Antibody variants against a Micromonospora GntR family regulatory protein

The binder covers a helical face of the target, along with the neighboring strands and a loop near the C-terminus. This surface combines exposed aliphatic side chains with polar and charged groups. The target is a GntR family regulatory protein from Micromonospora, and the binder is an antibody Fv.

Target sequence: MPRVSDRQRIAQDIRDKISSGEYAPGDKLPSLREMIAQYGVSAEPVRSALLILQAEGLIEGHQGKGTYVTPRPEHR

Starting binder: VH: QVQLVQSGAEVKKPGASVKVSCKASGYTFTDSIINWVRQATGQGLEWMGWMIPAIGKSGYAQKFQGRVTMTRNTSISTAYMELSSLRSEDTAVYYCARKSIYISPDGNNGMDVWGQGTTVTVSS VL: QSVLTQPPSVSAAPGQKVTISCSGSSSNIGSRYVYWYQQLPGTAPKLLIYSNNKRPSGIPDRFSGSKSGTSATLGITGLQTGDEADYYCGTHPNDPSWLWVFGGGTKLTVL

Structure prediction before any mutation:
């Protein structure tokens, strides 16, 4: 079996947390530094995972403020 | 100053392949996601896929899966889209567009910079 | 057939107001940000509205966006002949591949 790369593993973990609601719409994700420590990897796999999730529309970056799960519409 | 400049028009026969280039300038190429969008004459915009320059990973619309390859050369800040097994229905203008990896206070998180378009004509 | 449905055309006189609708579902417009793109004749599309209702720098406030339920609306007030263009909504659908989609487009004619 091919080994799952660190970036693929990290991206999947974050997708799962968004899907389960552990990361809710509008939530701020852990910082890059916090994720590096949490996953026990260098910065590159973390940045790559975040780019994949951003390309998929699941998260978005806010310059100077961090990375957030994409918000959903308000209930009325 | 931020711009995407695409390669010139192409005329192809059915069954051939086409490779369109998209050169970025005025920003850090690896801080973006490149989208490819096409438009047949008199038709709407059709999204083809995205490519992440920093890592070379791509995601394709289901319709193009198996026929499209999106790549880049980071040393010259250039993205490429190759479409194979061309048919007359592939006649269109092909655009590259940049999505920024973050939202600034007065910026956006959409496809905010577009190339000029590349006309591809597939005729026998 | 587009996942996002727009009227094929709308028209209004200069100085008047027009709205352009974009209808989708709970899996796209209902749960995701909506974007609007303007395409002037013979040109590449331009981002007009992002994140439902925000304007990029340089877009005048007579362009507005809103959404309610599974529908989004682009509003244009003080119509000018230069607003004659095709307008597209777009979003990231809430499906397994999280793919982007455009609406079918709306041709605005300024009479």
């Amino acid at each position: 079996m091919p080994r799952v790369s660190d970036r693929q593993r990290i991206a999947q973990d974050i997708r799962d947390k968004i899907s389960s609601g552990e990361y809710a719409p509008g939530d701020k994700l852990p910082s890059l530094r916090e994720m590096i420590a949490q996953y026990g990897v260098s910065a590159e796999p973390v940045r790559s995972a975040l780019l994949i999730l951003q390309a998929e529309g699941l998260i978005e970056g806010h310059q100077g403020k961090g990375t957030y799960v994409t918000p959903r519409p308000e209930h009325r | 100053q931020v711009q995407l400049v695409q390669s010139g028009a192409e005329v192809k026969k059915p069954g051939a392949s086409v490779k369109v280039s998209c050169k970025a300038s005025g920003y850090t190429f690896t801080d973006s996601i490149i989208n490819w969008v096409r438009q047949a004459t008199g038709q709407g915009l059709e999204w083809m896929g995205w490519m992440i320059p920093a890592i070379g990973k791509s995601g394709y619309a289901q319709k193009f899966q198996g026929r499209v390859t999106m790549t880049r050369n980071t040393s010259i800040s250039t993205a490429y889209m190759e479409l194979s097994s061309l048919r007359s229905e592939d006649t269109a203008v092909y655009y590259c567009a940049r999505k920024s990896i973050y939202i600034s206070p007065d910026g956006n998180n959409g496809m905010d910079v577009w190339g000029q378009g590349t006309t591809v004509t597939v005729s026998s | 057939q587009s996942v996002l449905t727009q009227p094929p055309s709308v028209s209004a006189a200069p100085g008047q107001k027009v709205t352009i609708s974009c209808s989708g579902s709970s899996s796209n417009i209902g749960s995701r940000y909506v974007y609007w793109y303007q395409q002037l004749p013979g040109t590449a599309p331009k981002l007009l509205i992002y994140s439902n209702n925000k304007r990029p720098s340089g877009i005048p406030d007579r362009f507005s966006g809103s959404k309610s339920g599974t529908s989004a609306t682009l509003g244009i007030t003080g119509l000018q002949t230069g607003d004659e263009a095709d307008y597209y909504c777009g979003t990231h659908p809430n499906d397994p591949s999280w793919l982007w989609v455009f609406g079918g487009g709306t041709k605005l004619t300024v009479l």

All structures and binding effects here come from computation rather than measurement. H: and L: mark the binder's heavy and light chains, each numbered sequentially, and target residues have no prefix. Each design is compared with the parent sequence, the best one so far.

The variant with H:isoleucine 103 to phenylalanine and H:serine 104 to threonine is predicted to keep about the binding strength of the parent sequence. Position H:103 trades a backbone hydrogen bond with Gln63 for packing against Arg47, Leu50 and Leu51, which may be an even exchange. H:Thr104 makes no lasting contact. Neither mutation is kept.

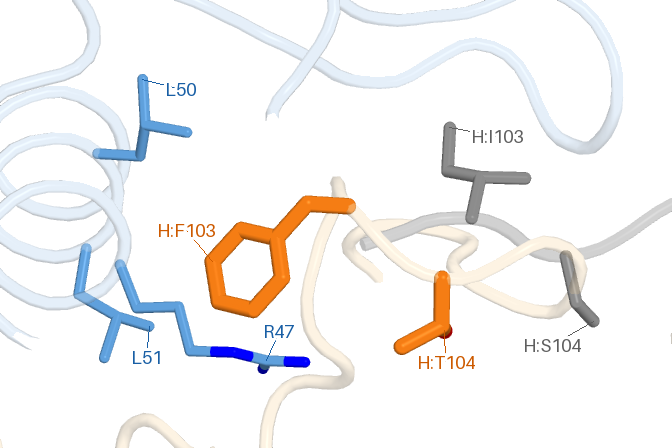
H:isoleucine 103 to phenylalanine and H:serine 104 to threonine, with old side chains gray, new ones orange, and target Arg47, Leu50 and Leu51 blue. In every panel, a dashed line is a polar contact in that particular model; some don't hold up in repeat predictions, and the text doesn't count them.

With H:tyrosine 102 to valine and H:asparagine 109 to arginine, the complex is expected to form less readily. In the parent, H:Tyr102 grazes Gln54, Gly61 and Gln63, and H:Asn109 hydrogen bonds to Glu60. Arginine may be too long for that spot, but the variant cannot be placed reliably. Both mutations are dropped.

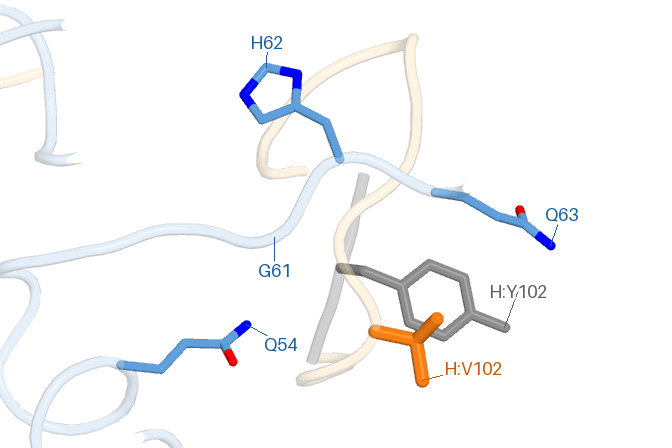
H:tyrosine 102 to valine, overlaid on the parent pose near Gln54, Gly61 and Gln63.

The binding prediction for H:isoleucine 101 to glycine with L:histidine 92 to lysine is a loss. Glycine removes the side chain that lay against Leu51, and lysine replaces the ring beside Gly57. Either could loosen the fit, though the new geometry is uncertain. The parent sequence stands.

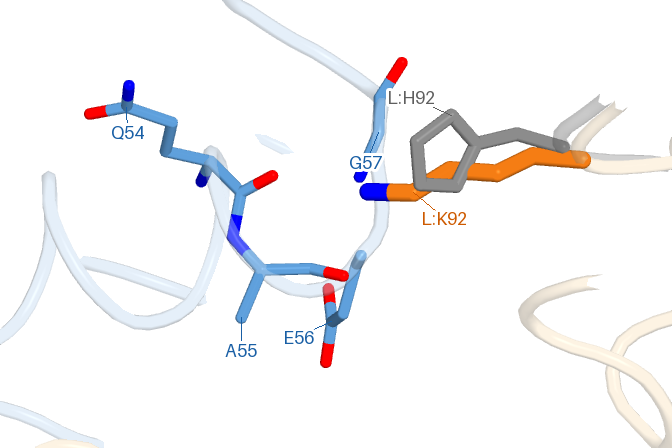
L:histidine 92 to lysine, overlaid on the parent pose near Glu56 and Gly57.

The modelled interaction of the design with H:serine 104 to threonine, L:glycine 30 to serine and L:serine 31 to glycine loses strength, and it is set aside. The original light-chain pair lightly meets the Pro71 to Pro73 loop. H:Thr104 is tolerated in the first design, so suspicion falls on that pair, without a dependable structure to confirm it.

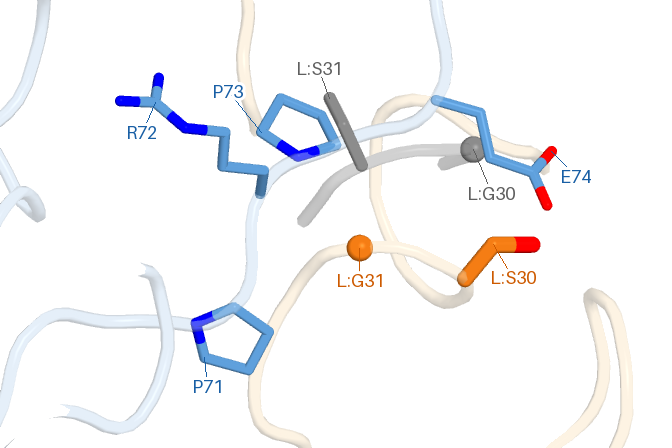
L:glycine 30 to serine and L:serine 31 to glycine, with Pro71, Arg72 and Pro73.

If the binder takes H:isoleucine 52 to methionine, H:isoleucine 55 to glutamate and H:asparagine 109 to tyrosine, its complex is predicted to form less readily. The two isoleucines together cover target Leu51, Ile52 and Ala55, a nonpolar patch where a new charge may be costly. No clear pose emerges, and nothing carries forward.

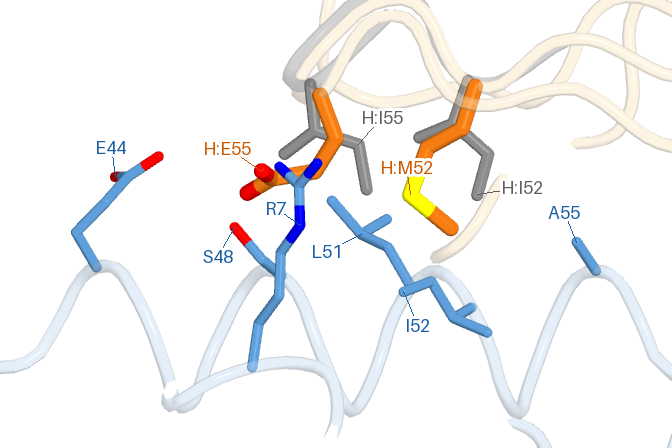
H:isoleucine 52 to methionine and H:isoleucine 55 to glutamate, overlaid near target Arg7, Leu51 and Ile52.

For H:lysine 57 to glutamate, L:arginine 32 to tryptophan and L:tryptophan 98 to tyrosine, the computed binding call is a large gain. H:Glu57 keeps the contact with target Ile52 and adds a salt bridge to Arg7, replacing a like charge with an opposite one. L:Trp32 rests against Gly57 and Leu58, which arginine only brushed, while L:Tyr98 gives up the contact with Glu56. The salt bridge is a plausible cause, but the pose shifts and no mutation is tested alone. All three enter the parent sequence.

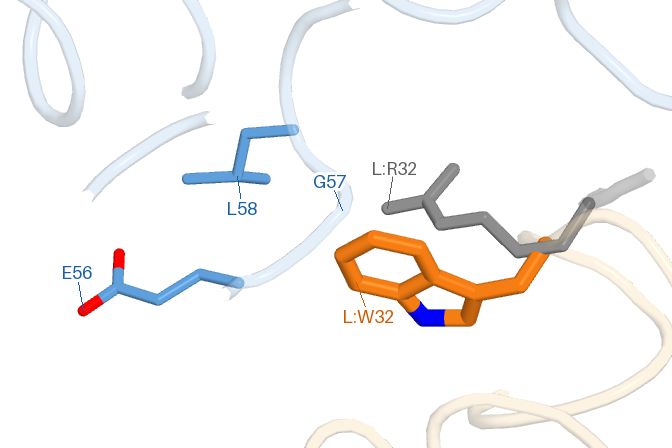
L:arginine 32 to tryptophan, with Glu56, Gly57 and Leu58.

The interaction made with H:isoleucine 52 to leucine and H:alanine 54 to glutamate is predicted to weaken. Leucine keeps the same partners, but H:Glu54 brings a charge against nonpolar Leu51, and H:Ile103 loses its backbone hydrogen bond to Gln63. Either effect may contribute, and the pair is discarded.

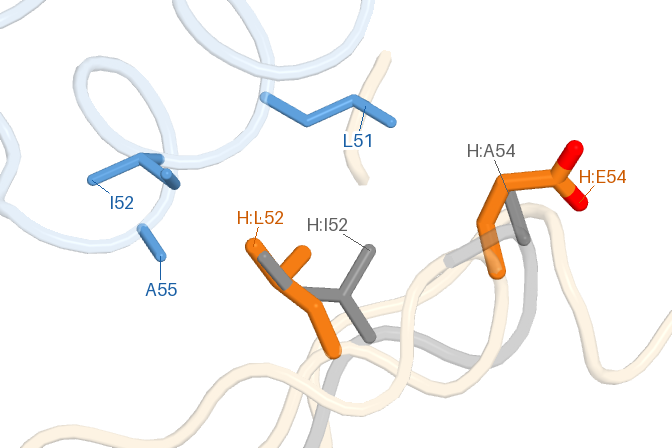
H:isoleucine 52 to leucine and H:alanine 54 to glutamate, with target Leu51, Ile52 and Ala55.

After H:isoleucine 55 to serine and L:asparagine 53 to tyrosine, the complex is expected to form far less readily. H:Ile55 covers Ser48, Leu51 and Ile52 of the target, whereas serine, in a shifted pose, meets only Arg7. Neither residue at L:53 holds a contact, so lost hydrophobic packing is the likelier cause. The parent sequence is unchanged.

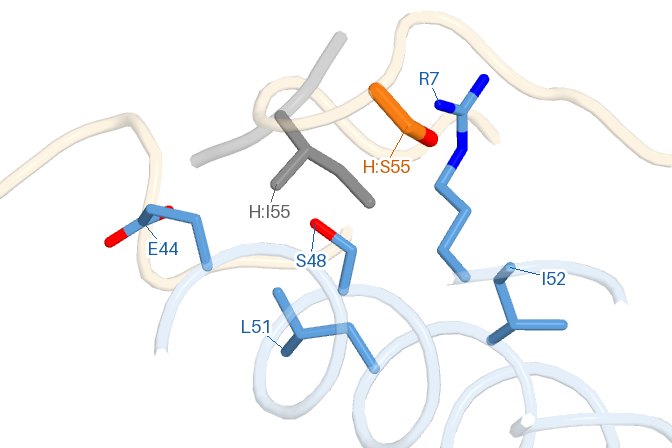
H:isoleucine 55 to serine, with target Arg7, Ser48, Leu51 and Ile52.

The binding prediction for H:isoleucine 52 to leucine, H:isoleucine 55 to alanine and L:tyrosine 33 to glycine is a large loss. Alanine offers the helix less surface, and glycine removes the ring lying on Glu60, Thr70 and Pro71. Both patches probably suffer, although the variant's placement is unresolved. None is retained.

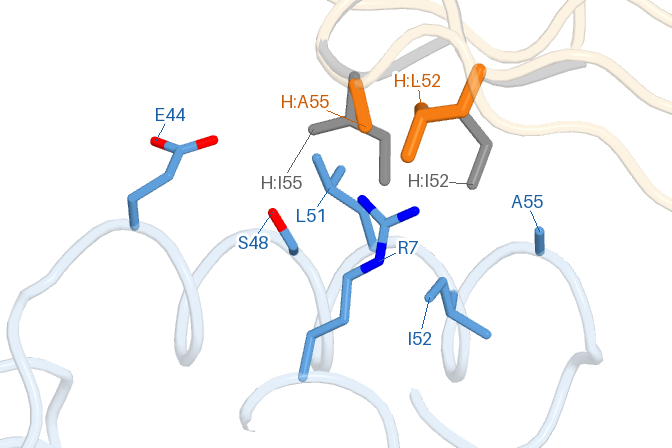
H:isoleucine 52 to leucine and H:isoleucine 55 to alanine, overlaid near target Ser48, Leu51 and Ile52.

With H:tryptophan 50 to aspartate, H:lysine 99 to histidine and H:asparagine 109 to lysine, the modelled interaction loses much of its strength. H:Trp50 covers Ala55 in the parent, while the other two residues only skim the target. A small acid seems a poor substitute for that ring, but no trustworthy pose is available. The design is dropped.

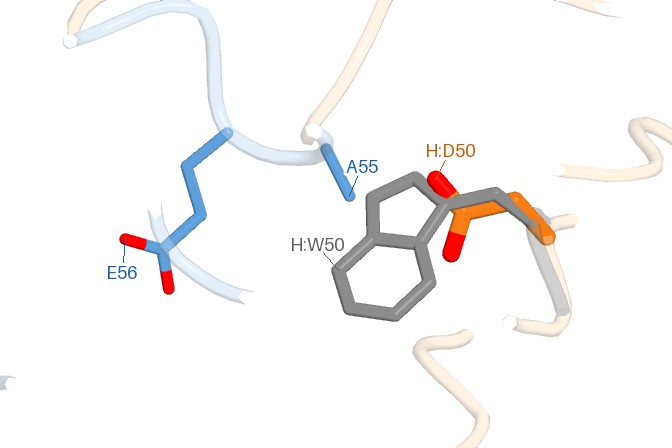
H:tryptophan 50 to aspartate, overlaid on the parent pose near Ala55 and Glu56.

If the binder undergoes H:alanine 54 to isoleucine and H:isoleucine 101 to threonine, the complex is predicted to form much less readily. H:Ile54, like alanine, scarcely reaches Leu51. H:Thr101 still meets Leu51 but loses the backbone hydrogen bond to Gln54, and in the altered pose H:Ile103 loses its bonds to Gly61 and Gln63. The smaller, polar threonine may seat this loop less well. Neither mutation is kept.

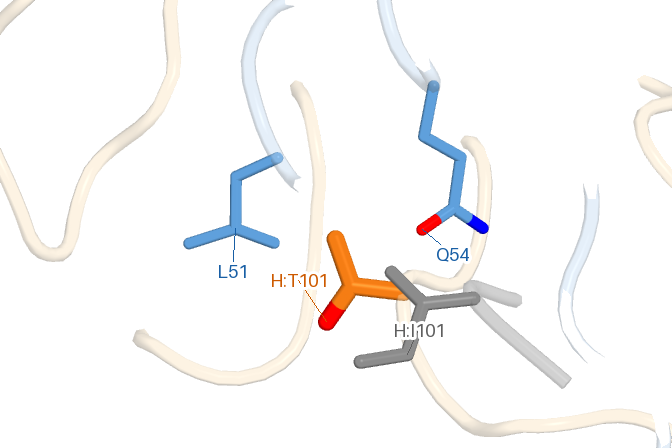
H:isoleucine 101 to threonine, with Leu51 and Gln54.

The computed binding call for L:tyrosine 33 to phenylalanine with L:proline 93 to serine is a gain. Without its hydroxyl, the ring's contacts narrow from Glu60, Thr70 and Pro71 to Pro71 alone. Position L:93 has no stable contact either way. L:Leu99 now reaches Glu56, while L:Trp32 leaves Leu58. These contacts do not clearly explain the gain. Both mutations join the parent sequence.

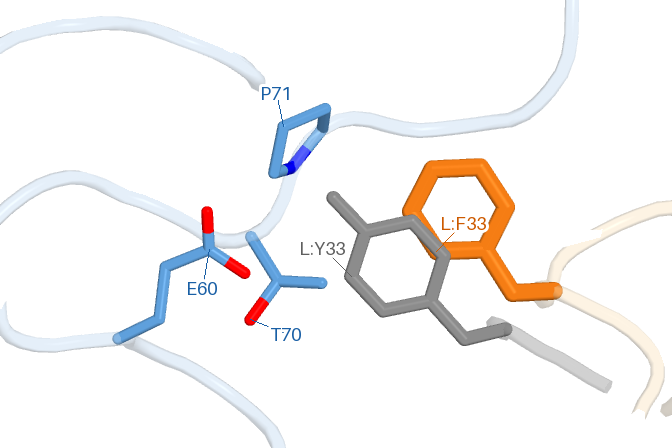
L:tyrosine 33 to phenylalanine, with Glu60, Thr70 and Pro71.

The interaction made with H:lysine 99 to valine and L:tryptophan 32 back to arginine gains predicted strength. Valine gives up a hydrogen bond to the Gln54 backbone, and arginine only grazes Gly57 and Arg72, where tryptophan packed. As the binder repositions, H:Trp50 hydrogen bonds to the Ala55 backbone, the H:Ser100 backbone replaces that of H:Ile101 in bonding to Gln54, and H:Tyr102 meets Leu50. The benefit therefore appears indirect. This design becomes the parent sequence.

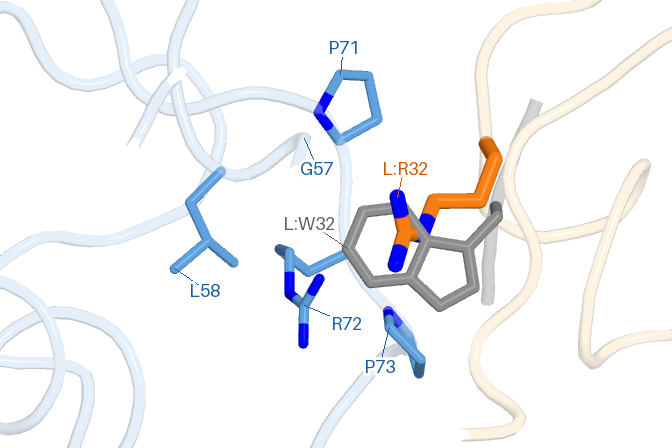
L:tryptophan 32 to arginine, with Gly57, Pro71 and Arg72.

Given H:asparagine 109 to tyrosine and L:leucine 99 to isoleucine, the complex is expected to form far less readily. H:Asn109 hydrogen bonds to Gln54 and the Ile59 backbone, whereas tyrosine finds no consistent partner. The pose moves, and H:Trp50 and H:Ser100 lose their hydrogen bonds too. L:Ile99 still meets Glu56, which points toward the missing amide as the cause. Both are discarded.

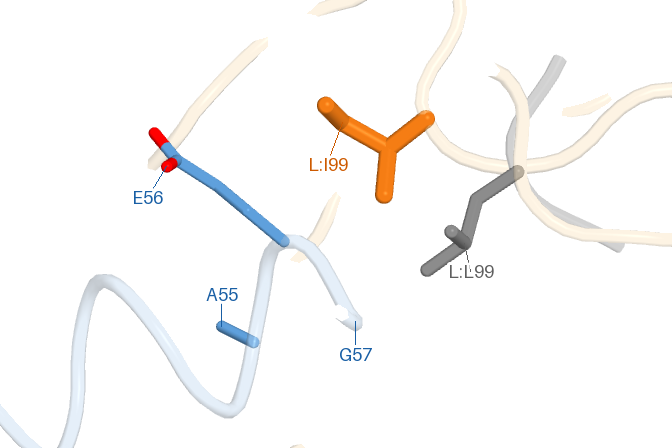
L:leucine 99 to isoleucine, with Ala55, Glu56 and Gly57.

The binding prediction for H:isoleucine 55 to leucine with L:leucine 99 to tyrosine is a large loss. H:Leu55 exchanges contact with Arg7 for Leu51, and L:Tyr99 stays against Glu56. Side-chain shape may matter, but such modest contact changes do not account for the drop. The parent sequence stays.

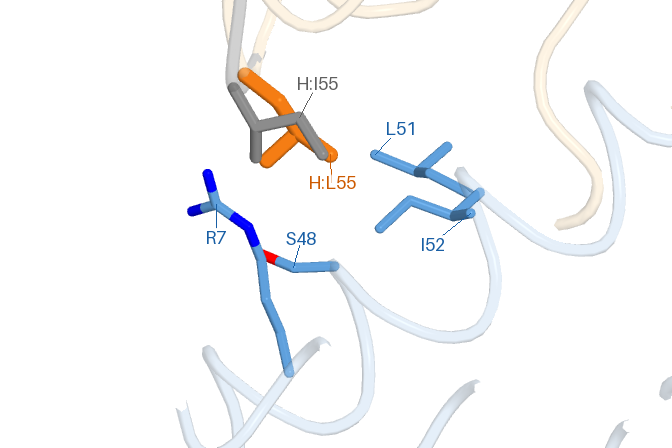
H:isoleucine 55 to leucine, with target Arg7, Ser48, Leu51 and Ile52.

The best design overall differs from the start by H:Glu57, H:Val99, L:Phe33, L:Ser93 and L:Tyr98. It is predicted to bind far better than the start, and its interface is modelled with confidence.

Final binder: VH: QVQLVQSGAEVKKPGASVKVSCKASGYTFTDSIINWVRQATGQGLEWMGWMIPAIGESGYAQKFQGRVTMTRNTSISTAYMELSSLRSEDTAVYYCARVSIYISPDGNNGMDVWGQGTTVTVSS VL: QSVLTQPPSVSAAPGQKVTISCSGSSSNIGSRFVYWYQQLPGTAPKLLIYSNNKRPSGIPDRFSGSKSGTSATLGITGLQTGDEADYYCGTHSNDPSYLWVFGGGTKLTVL

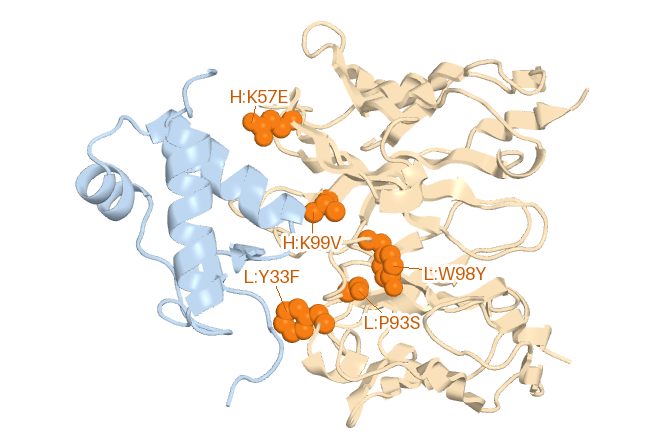
The final complex, with the target pale blue, the binder pale orange and side chains that differ from the start as orange spheres.

The predictions favor a binder that covers target Leu51, Ile52 and Ala55 with hydrophobic side chains: tryptophan at H:50 and isoleucines at H:33, H:52, H:55 and H:101. Beside this patch they favor an acid at H:57 to pair with Arg7, and a compact amide at H:109 to bond with Gln54 and the Ile59 backbone. H:Tyr102 adds aromatic packing, while the backbone of its loop bonds to Gln54 and Gly61. On the light chain, the preferred design sets phenylalanine at L:33 against Pro71, histidine at L:92 against Gly57 and leucine at L:99 against Glu56.

The predictions argue against small or polar residues at H:50, H:55 and H:101, long or bulky ones at H:109, and added charge against Leu51. Even leucine in place of isoleucine at H:52 or H:55 deserves caution. Because every design changes several residues together, each single-position preference remains an inference.